# Nanobody variants against a Hymenobacter sorting domain protein

The target is a secretion system C-terminal sorting domain-containing protein from Hymenobacter.

Target sequence: MSIPAAIAQPATKPTAKTALEEKSLLVFPNPSTGIVHISISGAEGRKMELRILNVIGTVIYRESLTELNDRFTKTLDLSKFASGLYYVKLESDESSTMRKLVIR

Starting nanobody: EVQLVESGGGLVQPGGSLTLSCAASGFTISDYNMAWYRQAPGKKRELVAGVDINGDTDYMDSVKGRFTISRDNAKNSVYLQMNSLRAEDTAVYYCAAGRIGRPNKIYWGQGTLVTVSS

Structure prediction before any mutation:
């Protein structure tokens, strides 16, 4: 269920490494009205922690991801939280990936 | 000692303007995302505006076009310019600083009251 980066037009492609890193954690739509889709790929067999943080680092959502296959998808309803700037952070012992999320 | 000290709150008529200031001491804001929150009586605290370490800003929808957040790292201060104030903007406004890391560090000010009333 991972969504590859949408290449709908002849947009400039990032380098191969950057494209793969961006593909590993996808958060959409962004901006969002509250319904947020999170897609994680390349995490098979790893323990990961998914967190959503407000702009100053308060954790508003946390989920431990332990039996991942090669992709994971989840839909969250964050409409009860204030409009604003949030971060989606995916961490393991060895890696950390973070995406800015705007909820309007 | 770490402090965030807000100032500039007060009573203002609808349509008026105020500038809130937040002076930080005990740490350097350059590594911190800065934000203004507000809390009206009986309501939950809500994000009004934020500015990250790169200077990128965002605003709650109801204040877009009326409020402007800015940071001045050299003065270790953050500001909220509030224009076209409405009664629903009445709240205690809090300055907040956050550094996302291991661990996260979060600091809050004591708040400054803004009352919009005729």
């Amino acid at each position: 269920m991972s969504i590859p980066a949408a290449i709908a037009q002849p947009a400039t492609k990032p380098t191969a490494k950057t494209a793969l890193e961006e593909k590993s954690l996808l958060v959409f739509p962004n901006p969002s009205t509250g319904i947020v889709h999170i897609s994680i790929s390349g995490a098979e067999g790893r323990k990961m922690e998914l967190r959503i943080l407000n702009v100053i680092g308060t954790v508003i959502y946390r989920e431990s991801l332990t039996e991942l296959n090669d992709r994971f998808t989840k839909t969250l309803d964050l409409s009860k939280f204030a409009s604003g700037l949030y971060y989606v952070k995916l961490e393991s012992d060895e890696s950390s990936t973070m995406r800015k999320l705007v909820i309007r | 000692e770490v402090q965030l000290v807000e100032s500039g709150g007060g009573l203002v008529q609808p349509g008026g303007s105020l500038t809130l200031s937040c002076a930080a001491s005990g740490f350097t804001i350059s590594d911190y995302n800065m934000a203004w929150y507000r809390q009206a009586p009986g309501k939950k605290r809500e994000l009004v505006a934020g500015v990250d370490i790169n200077g990128d800003t965002d605003y709650m929808d109801s204040v877009k076009g009326r409020f402007t957040i800015s940071r001045d790292n050299a003065k270790n201060s953050v500001y909220l310019q509030m224009n076209s104030l409405r009664a629903e903007d009445t709240a205690v406004y809090y300055c907040a600083a956050g550094r996302i890391g291991r661990p996260n560090k979060i600091y809050w000010g004591q708040g400054t009251l803004v009352t919009v009333s005729s």

All structures and binding outcomes here are predictions from modeled target–binder complexes, not measurements.

## CDR1, CDR3 and the target loop around Ile56

The first variant carries p.Gly98Ile in CDR3 (numbering is sequential along each chain). The original glycine only grazes target Ile56. Predicted binding is far weaker, and no reliable pose emerges. A branched side chain may simply have no room here.

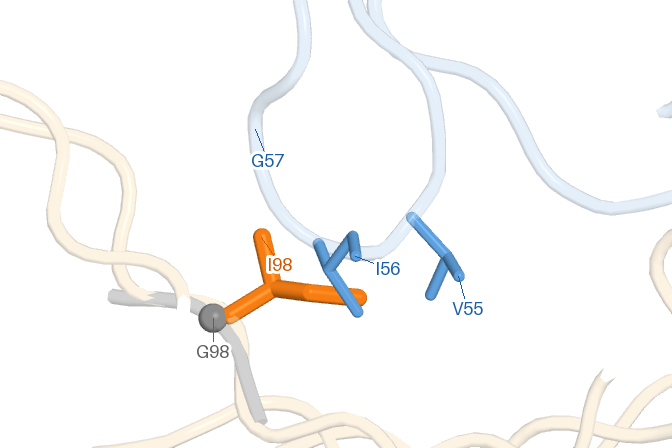
The p.Gly98Ile change overlaid on the earlier pose, with the old residue gray, the new one orange, and target Val55, Ile56 and Gly57 blue. In every panel, a dashed line is a polar contact in that particular model; the text follows the consensus of the predictions, so the two can differ.

Next, p.Asn33Phe is paired with p.Ala97Val. Binder Asn33 rests against target Val55 and hydrogen bonds to its backbone and to target Tyr87, while binder Ala97 just brushes target Ile56. The pair ranks far worse, with no dependable model of the complex. Phenylalanine cannot make those hydrogen bonds, though added bulk at either site could be responsible.

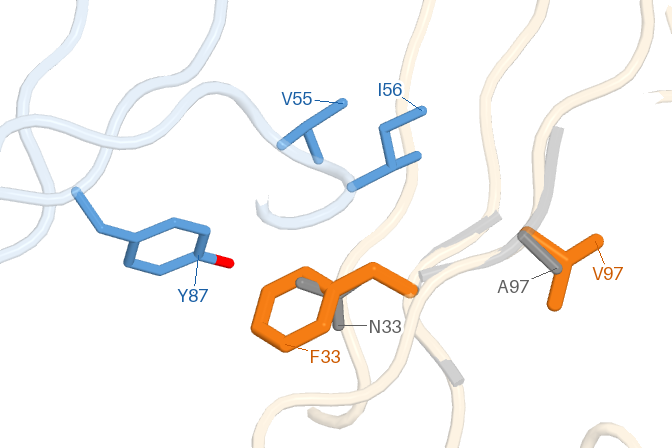
Changes p.Asn33Phe and p.Ala97Val on the earlier pose, with target Val55, Ile56 and Tyr87.

Another variant combines p.Ala35Met, p.Asp58Leu and p.Arg102His. Binder Ala35 lightly touches target Val55 and Ile56, and binder Asp58 skims target Gly84, Leu85 and Val102. Binder Arg102 forms a salt bridge with target Glu91 and hydrogen bonds to the target's Ser92 backbone. The combination is predicted to be strongly deleterious. Without a trustworthy pose, crowding cannot be distinguished from loss of the charge pair.

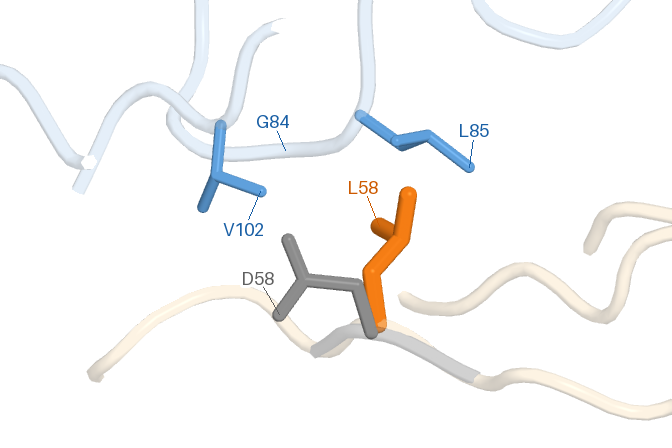
The p.Asp58Leu change on the earlier pose, beside target Gly84, Leu85 and Val102.

Within CDR3, p.Gly98Phe, p.Arg99Val and p.Arg102Tyr come together. The first two replace residues at the fringe of target Ile56, and the third removes the partner of target Glu91. This is computed to be highly unfavorable, and the binder's placement is uncertain. Bulk at position 98 is again a suspect.

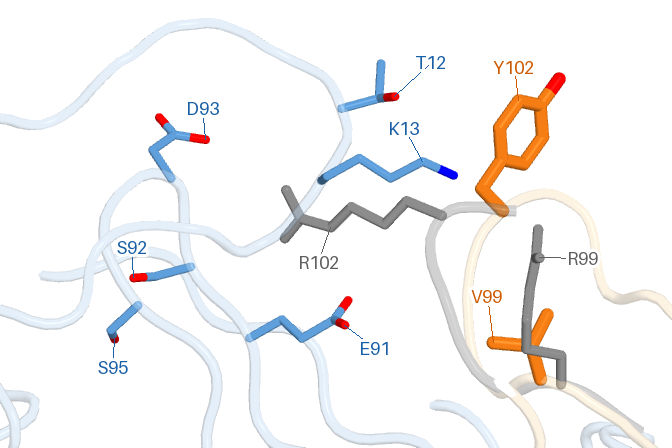
Changes p.Arg102Tyr and p.Arg99Val, with target residues including Lys13, Glu91 and Ser92.

With p.Ala35Tyr and p.Arg99Phe, aromatic rings replace two residues that hardly reach target Ile56, the alanine also brushing target Val55. Predicted binding is much weaker, with no convincing pose. Tyrosine may be too large to fit beside the target loop, but its effect is not isolated.

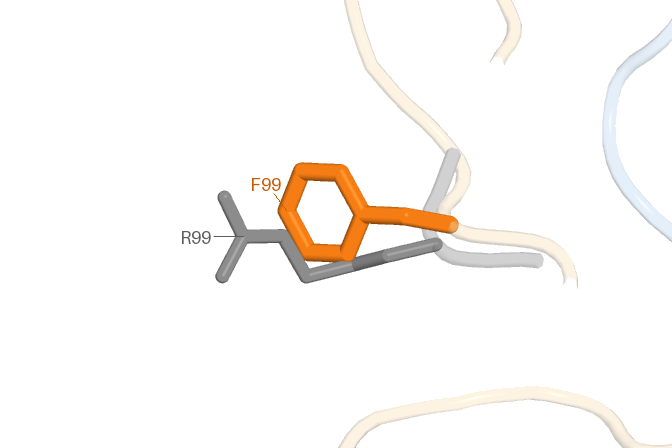
The p.Arg99Phe change on the earlier pose, with no target residue near enough to draw.

The change p.Ala96Leu enlarges a residue lying against target Ile56, while the accompanying p.Arg102Lys keeps the positive charge that pairs with target Glu91. The variant ranks far worse and cannot be placed reliably. Since lysine is the more conservative substitution, crowding by leucine seems the likelier cause.

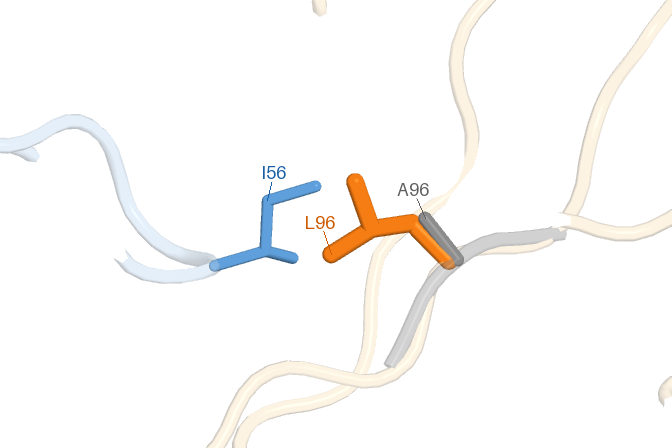
The p.Ala96Leu change on the earlier pose, next to target Ile56.

Still on the starting sequence, p.Gly101Ser alters a CDR3 residue in marginal contact with target Lys89. It is predicted to boost binding and becomes the current lead.

The serine itself still only grazes Lys89, but the pose shifts. Binder Ile100 gains a backbone hydrogen bond to target Lys89 and contact with target Met98, and binder Pro103 settles onto target Leu53. In exchange, the binder loses Ala96's contact with target Ile56, Arg102's salt bridge, and the hydrogen bond from Asn104's side chain to the target's Gly57 backbone. Serine is less flexible than glycine and may favor a loop shape that fits the target strands better.

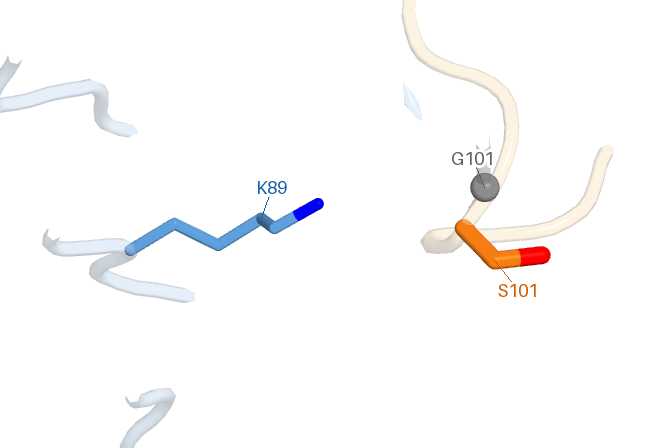
The p.Gly101Ser change beside target Lys89.

On this background, p.Gly98Val replaces the glycine that skims target Ile56. Predicted binding is far weaker than for the current lead, and no clear pose results. Valine, isoleucine and phenylalanine all point the same way, suggesting either very little space or a backbone conformation that needs glycine.

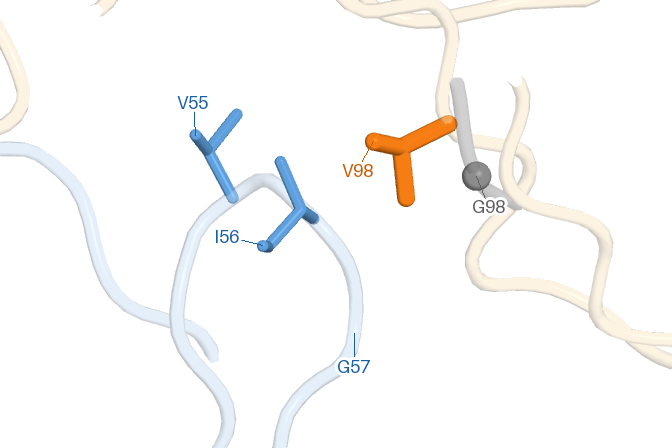
The p.Gly98Val change with target Val55, Ile56 and Gly57.

## CDR2 and the target surface around Gly84 and Lys100

The next variant brings together p.Asn54Asp, p.Asp58Phe and p.Asn104Gly. In the current lead, binder Asn54 scarcely reaches target Lys100, and binder Asp58 lies against target Gly84 and Leu85, hydrogen bonding to the latter's backbone. Binder Asn104 touches target Val59 and hydrogen bonds to the target backbone at Gly57 and Val59. The set ranks better, so all three changes carry forward.

In a shifted pose, binder Asp54 forms a salt bridge with target Lys100, Phe58 covers target Ser83 and Gly84, and Gly104 makes no lasting contact. Binder Asp52 also gains a hydrogen bond to target Tyr87, and Ala96 returns to target Ile56. Extra negative charge beside the lysine plausibly helps, although this variant cannot assign the credit.

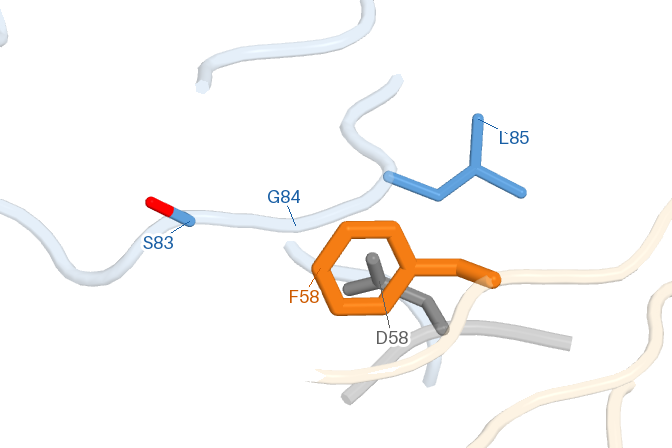
The p.Asp58Phe change with target Ser83, Gly84 and Leu85.

In a variant with p.Asp56Ser and p.Ala96Thr, the outgoing aspartate has a salt bridge to target Lys100 and the alanine touches target Ile56. Together the changes are predicted to diminish binding. Binder Ser56 offers the lysine only a hydrogen bond, while Thr96 keeps the alanine's contact. The lost charge, the larger threonine or both could account for this.

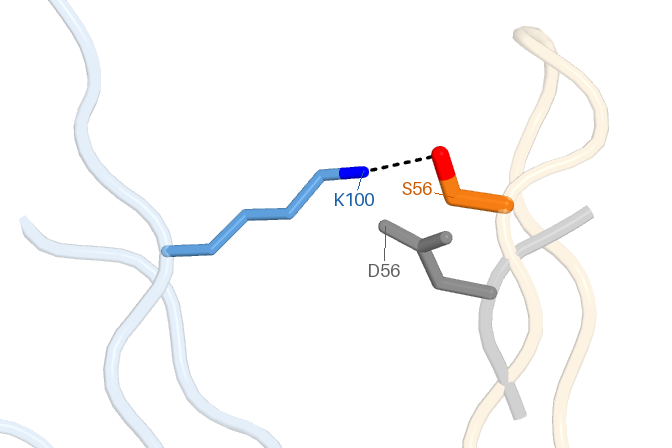
The p.Asp56Ser change beside target Lys100.

Pairing p.Asn33Ile with p.Phe58Leu replaces the amide that bonds to target Val55 and Tyr87, along with the ring over target Ser83 and Gly84. The result is computed to be very unfavorable, with no credible pose. As with phenylalanine earlier, a nonpolar side chain at binder position 33 gives up hydrogen bonding, which may contribute.

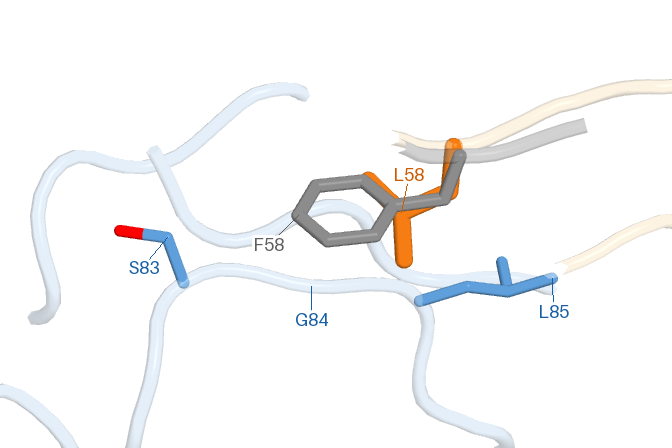
The p.Phe58Leu change with target Ser83, Gly84 and Leu85.

On its own, p.Phe58His exchanges that ring on target Ser83 and Gly84 for a smaller, more polar one. It ranks worse. Histidine sits against target Gly84 and Leu85 without the backbone hydrogen bond that aspartate makes, so it may offer neither phenylalanine's nonpolar surface nor aspartate's polar fit.

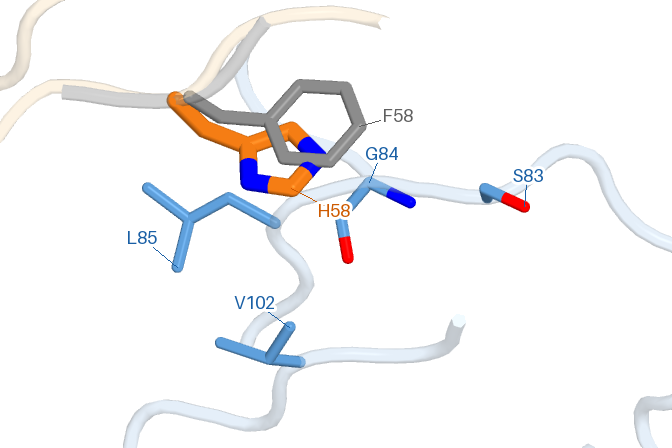
The p.Phe58His change among target Ser83, Gly84, Leu85 and Val102.

## The target strands around Tyr87 and their neighboring contacts

Next, p.Phe58Asp restores the starting residue in place of the ring on target Ser83 and Gly84. It comes with p.Ile100Leu, where the isoleucine leans on target Tyr87 and bonds through its backbone to target Lys89. The pair is predicted to be beneficial and becomes the current lead.

Binder Asp58 recovers its hydrogen bond to the target's Leu85 backbone. Leu100 keeps the isoleucine's contacts and also reaches target Leu53 and Met98, so its shape may suit this hydrophobic patch better, though either change could drive the gain. Elsewhere, binder Tyr37 bonds to target Asn54, Gly104 pairs backbones with target Gly57, and Ala35 meets target Ile56. Losses include binder Asn33's bond to target Tyr87 and Trp108's contact with target Ile56.

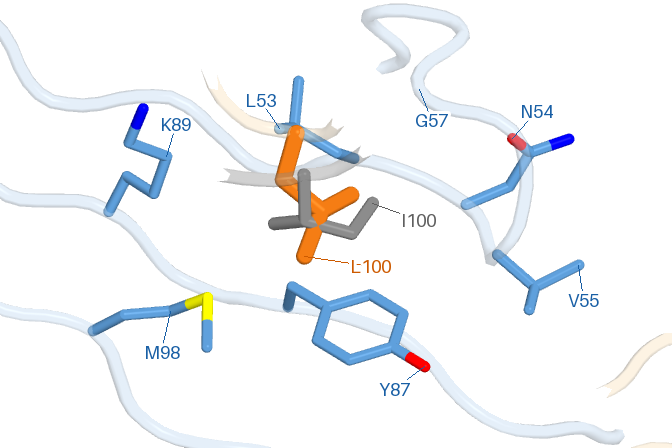
The p.Ile100Leu change with target residues including Leu53, Tyr87, Lys89 and Met98.

The changes p.Asn33Asp, p.Ala96Asp and p.Arg99Gly affect, respectively, a hydrogen bond to the target's Val55 backbone, packing against target Ile56 and a glancing contact with that isoleucine. Predicted binding is far weaker, and the pose is unresolved. Aspartate's side chain cannot donate a hydrogen bond as asparagine's can, and burying a charge against isoleucine is probably costly.

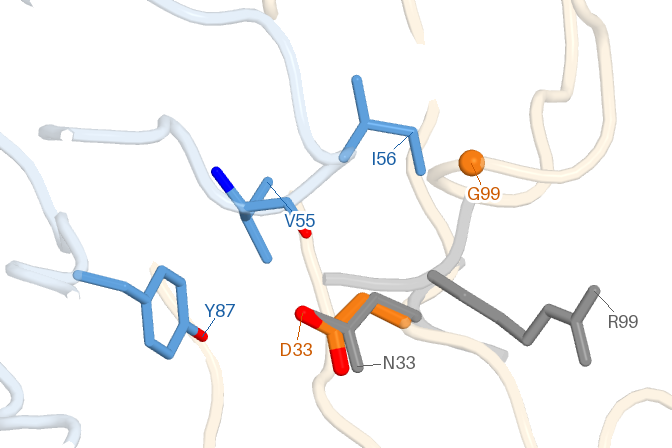
Changes p.Asn33Asp and p.Arg99Gly on the earlier pose, with target Val55, Ile56 and Tyr87.

The single change p.Asp54Ser replaces a CDR2 aspartate that forms a salt bridge with target Lys100. It is predicted to be deleterious. Serine keeps only a hydrogen bond to the lysine. CDR3 also loses its Pro103 and Gly104 contacts, while binder Arg102 pairs with target Glu49 but lies close to the like charge of target Arg51. The result suggests that the negative charge matters, although the CDR3 rearrangement may share the cost.

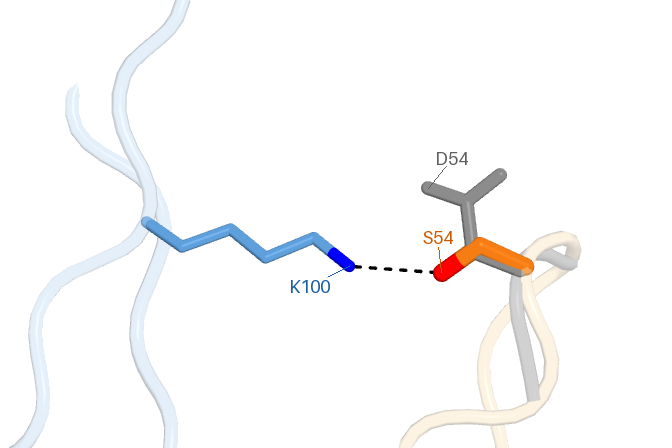
The p.Asp54Ser change beside target Lys100.

With p.Ala96Met, a long side chain replaces the methyl group against target Ile56. The variant ranks far worse and yields no reliable complex. Methionine is hydrophobic too, so size is the likely problem, consistent with the variants carrying leucine, threonine or aspartate here.

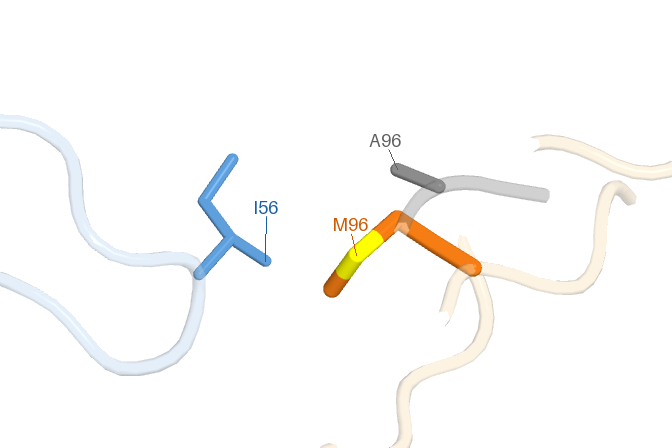
The p.Ala96Met change next to target Ile56.

Another combination is p.Asn33Asp, p.Asp56Asn and p.Leu100Lys. The original residues supply the bond to the target's Val55 backbone, a salt bridge to target Lys100, and packing across target Leu53, Tyr87 and Met98. It is predicted to diminish binding sharply, leaving no dependable pose. Each change could hurt, by removing a donor, removing a charge or putting a charge on a nonpolar patch.

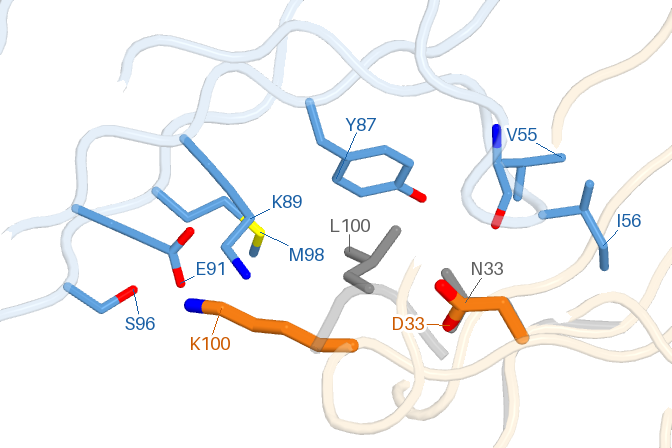
Changes p.Leu100Lys and p.Asn33Asp on the earlier pose, with target residues including Val55, Tyr87, Lys89 and Met98.

Together, p.Ala35Trp and p.Leu100Gln replace the alanine against target Ile56 and the leucine on target Leu53, Tyr87 and Met98. This is computed to be strongly unfavorable, with the binder's position unclear. Tryptophan may overfill the space, as methionine and tyrosine may do there, and glutamine is probably too polar to stand in for leucine.

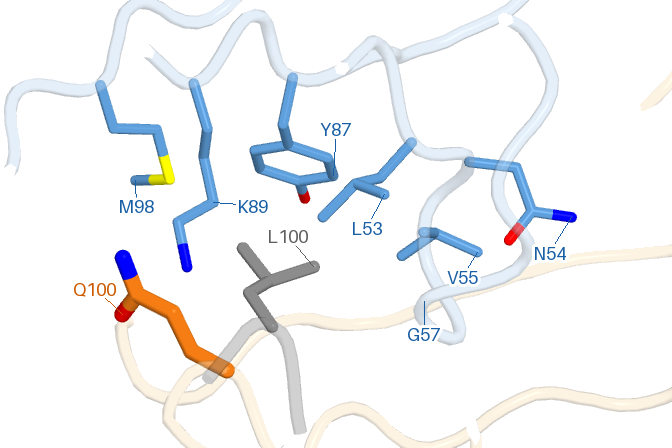
The p.Leu100Gln change on the earlier pose, with target residues including Leu53, Tyr87 and Met98.

The change p.Asp58Ile replaces the aspartate that rests on target Gly84 and Leu85 and bonds to the Leu85 backbone. Predicted binding is weaker. Isoleucine keeps the packing but loses the hydrogen bond. Binder Trp108 regains target Ile56, while Ala35 loses it and Tyr37 no longer bonds to target Asn54. Aliphatic packing alone seems not to make up for aspartate's polar contact.

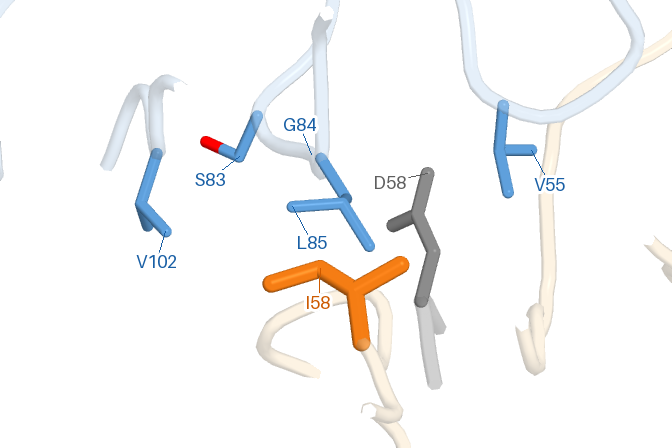
The p.Asp58Ile change with target residues including Gly84, Leu85 and Val102.

## The whole interface

The best design carries p.Asn54Asp, p.Ile100Leu, p.Gly101Ser and p.Asn104Gly. It ranks far better than the start, and its interface is modeled with confidence.

Final sequence: EVQLVESGGGLVQPGGSLTLSCAASGFTISDYNMAWYRQAPGKKRELVAGVDIDGDTDYMDSVKGRFTISRDNAKNSVYLQMNSLRAEDTAVYYCAAGRLSRPGKIYWGQGTLVTVSS

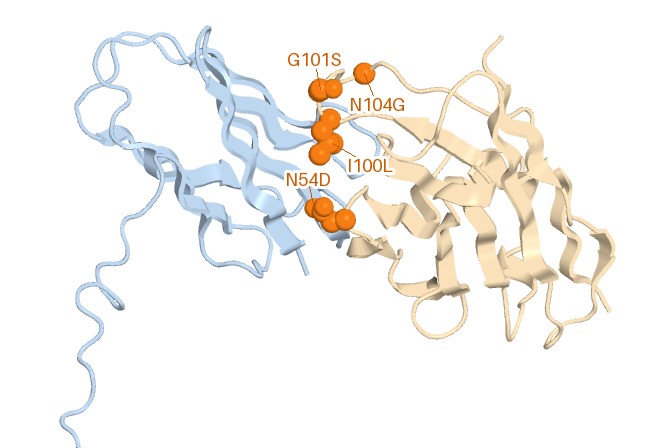
The final complex, with the target pale blue, the binder pale orange and side chains that differ from the start as orange spheres.

Around target Val55 and Ile56, the predictions favor small binder residues, namely Ala35, Ala96 and Gly98, with Tyr37, Leu47 and Ile106 supplying further packing and Asn33 bonding to the target backbone. In CDR2 they favor aspartates at 52, 54 and 56 around target Lys100. Binder Asp58 bonds to the target's Leu85 backbone, though phenylalanine also appears workable there. In CDR3 they favor a hydrophobic residue such as leucine at 100, against target Leu53, Tyr87 and Met98, followed by serine at 101.

The same predictions argue against enlarging binder positions 96 or 98 and against neutralizing the acidic cluster. On the less direct evidence of combined changes, they also disfavor bulk at binder position 35, replacing Asn33, and polar or charged side chains at binder position 100.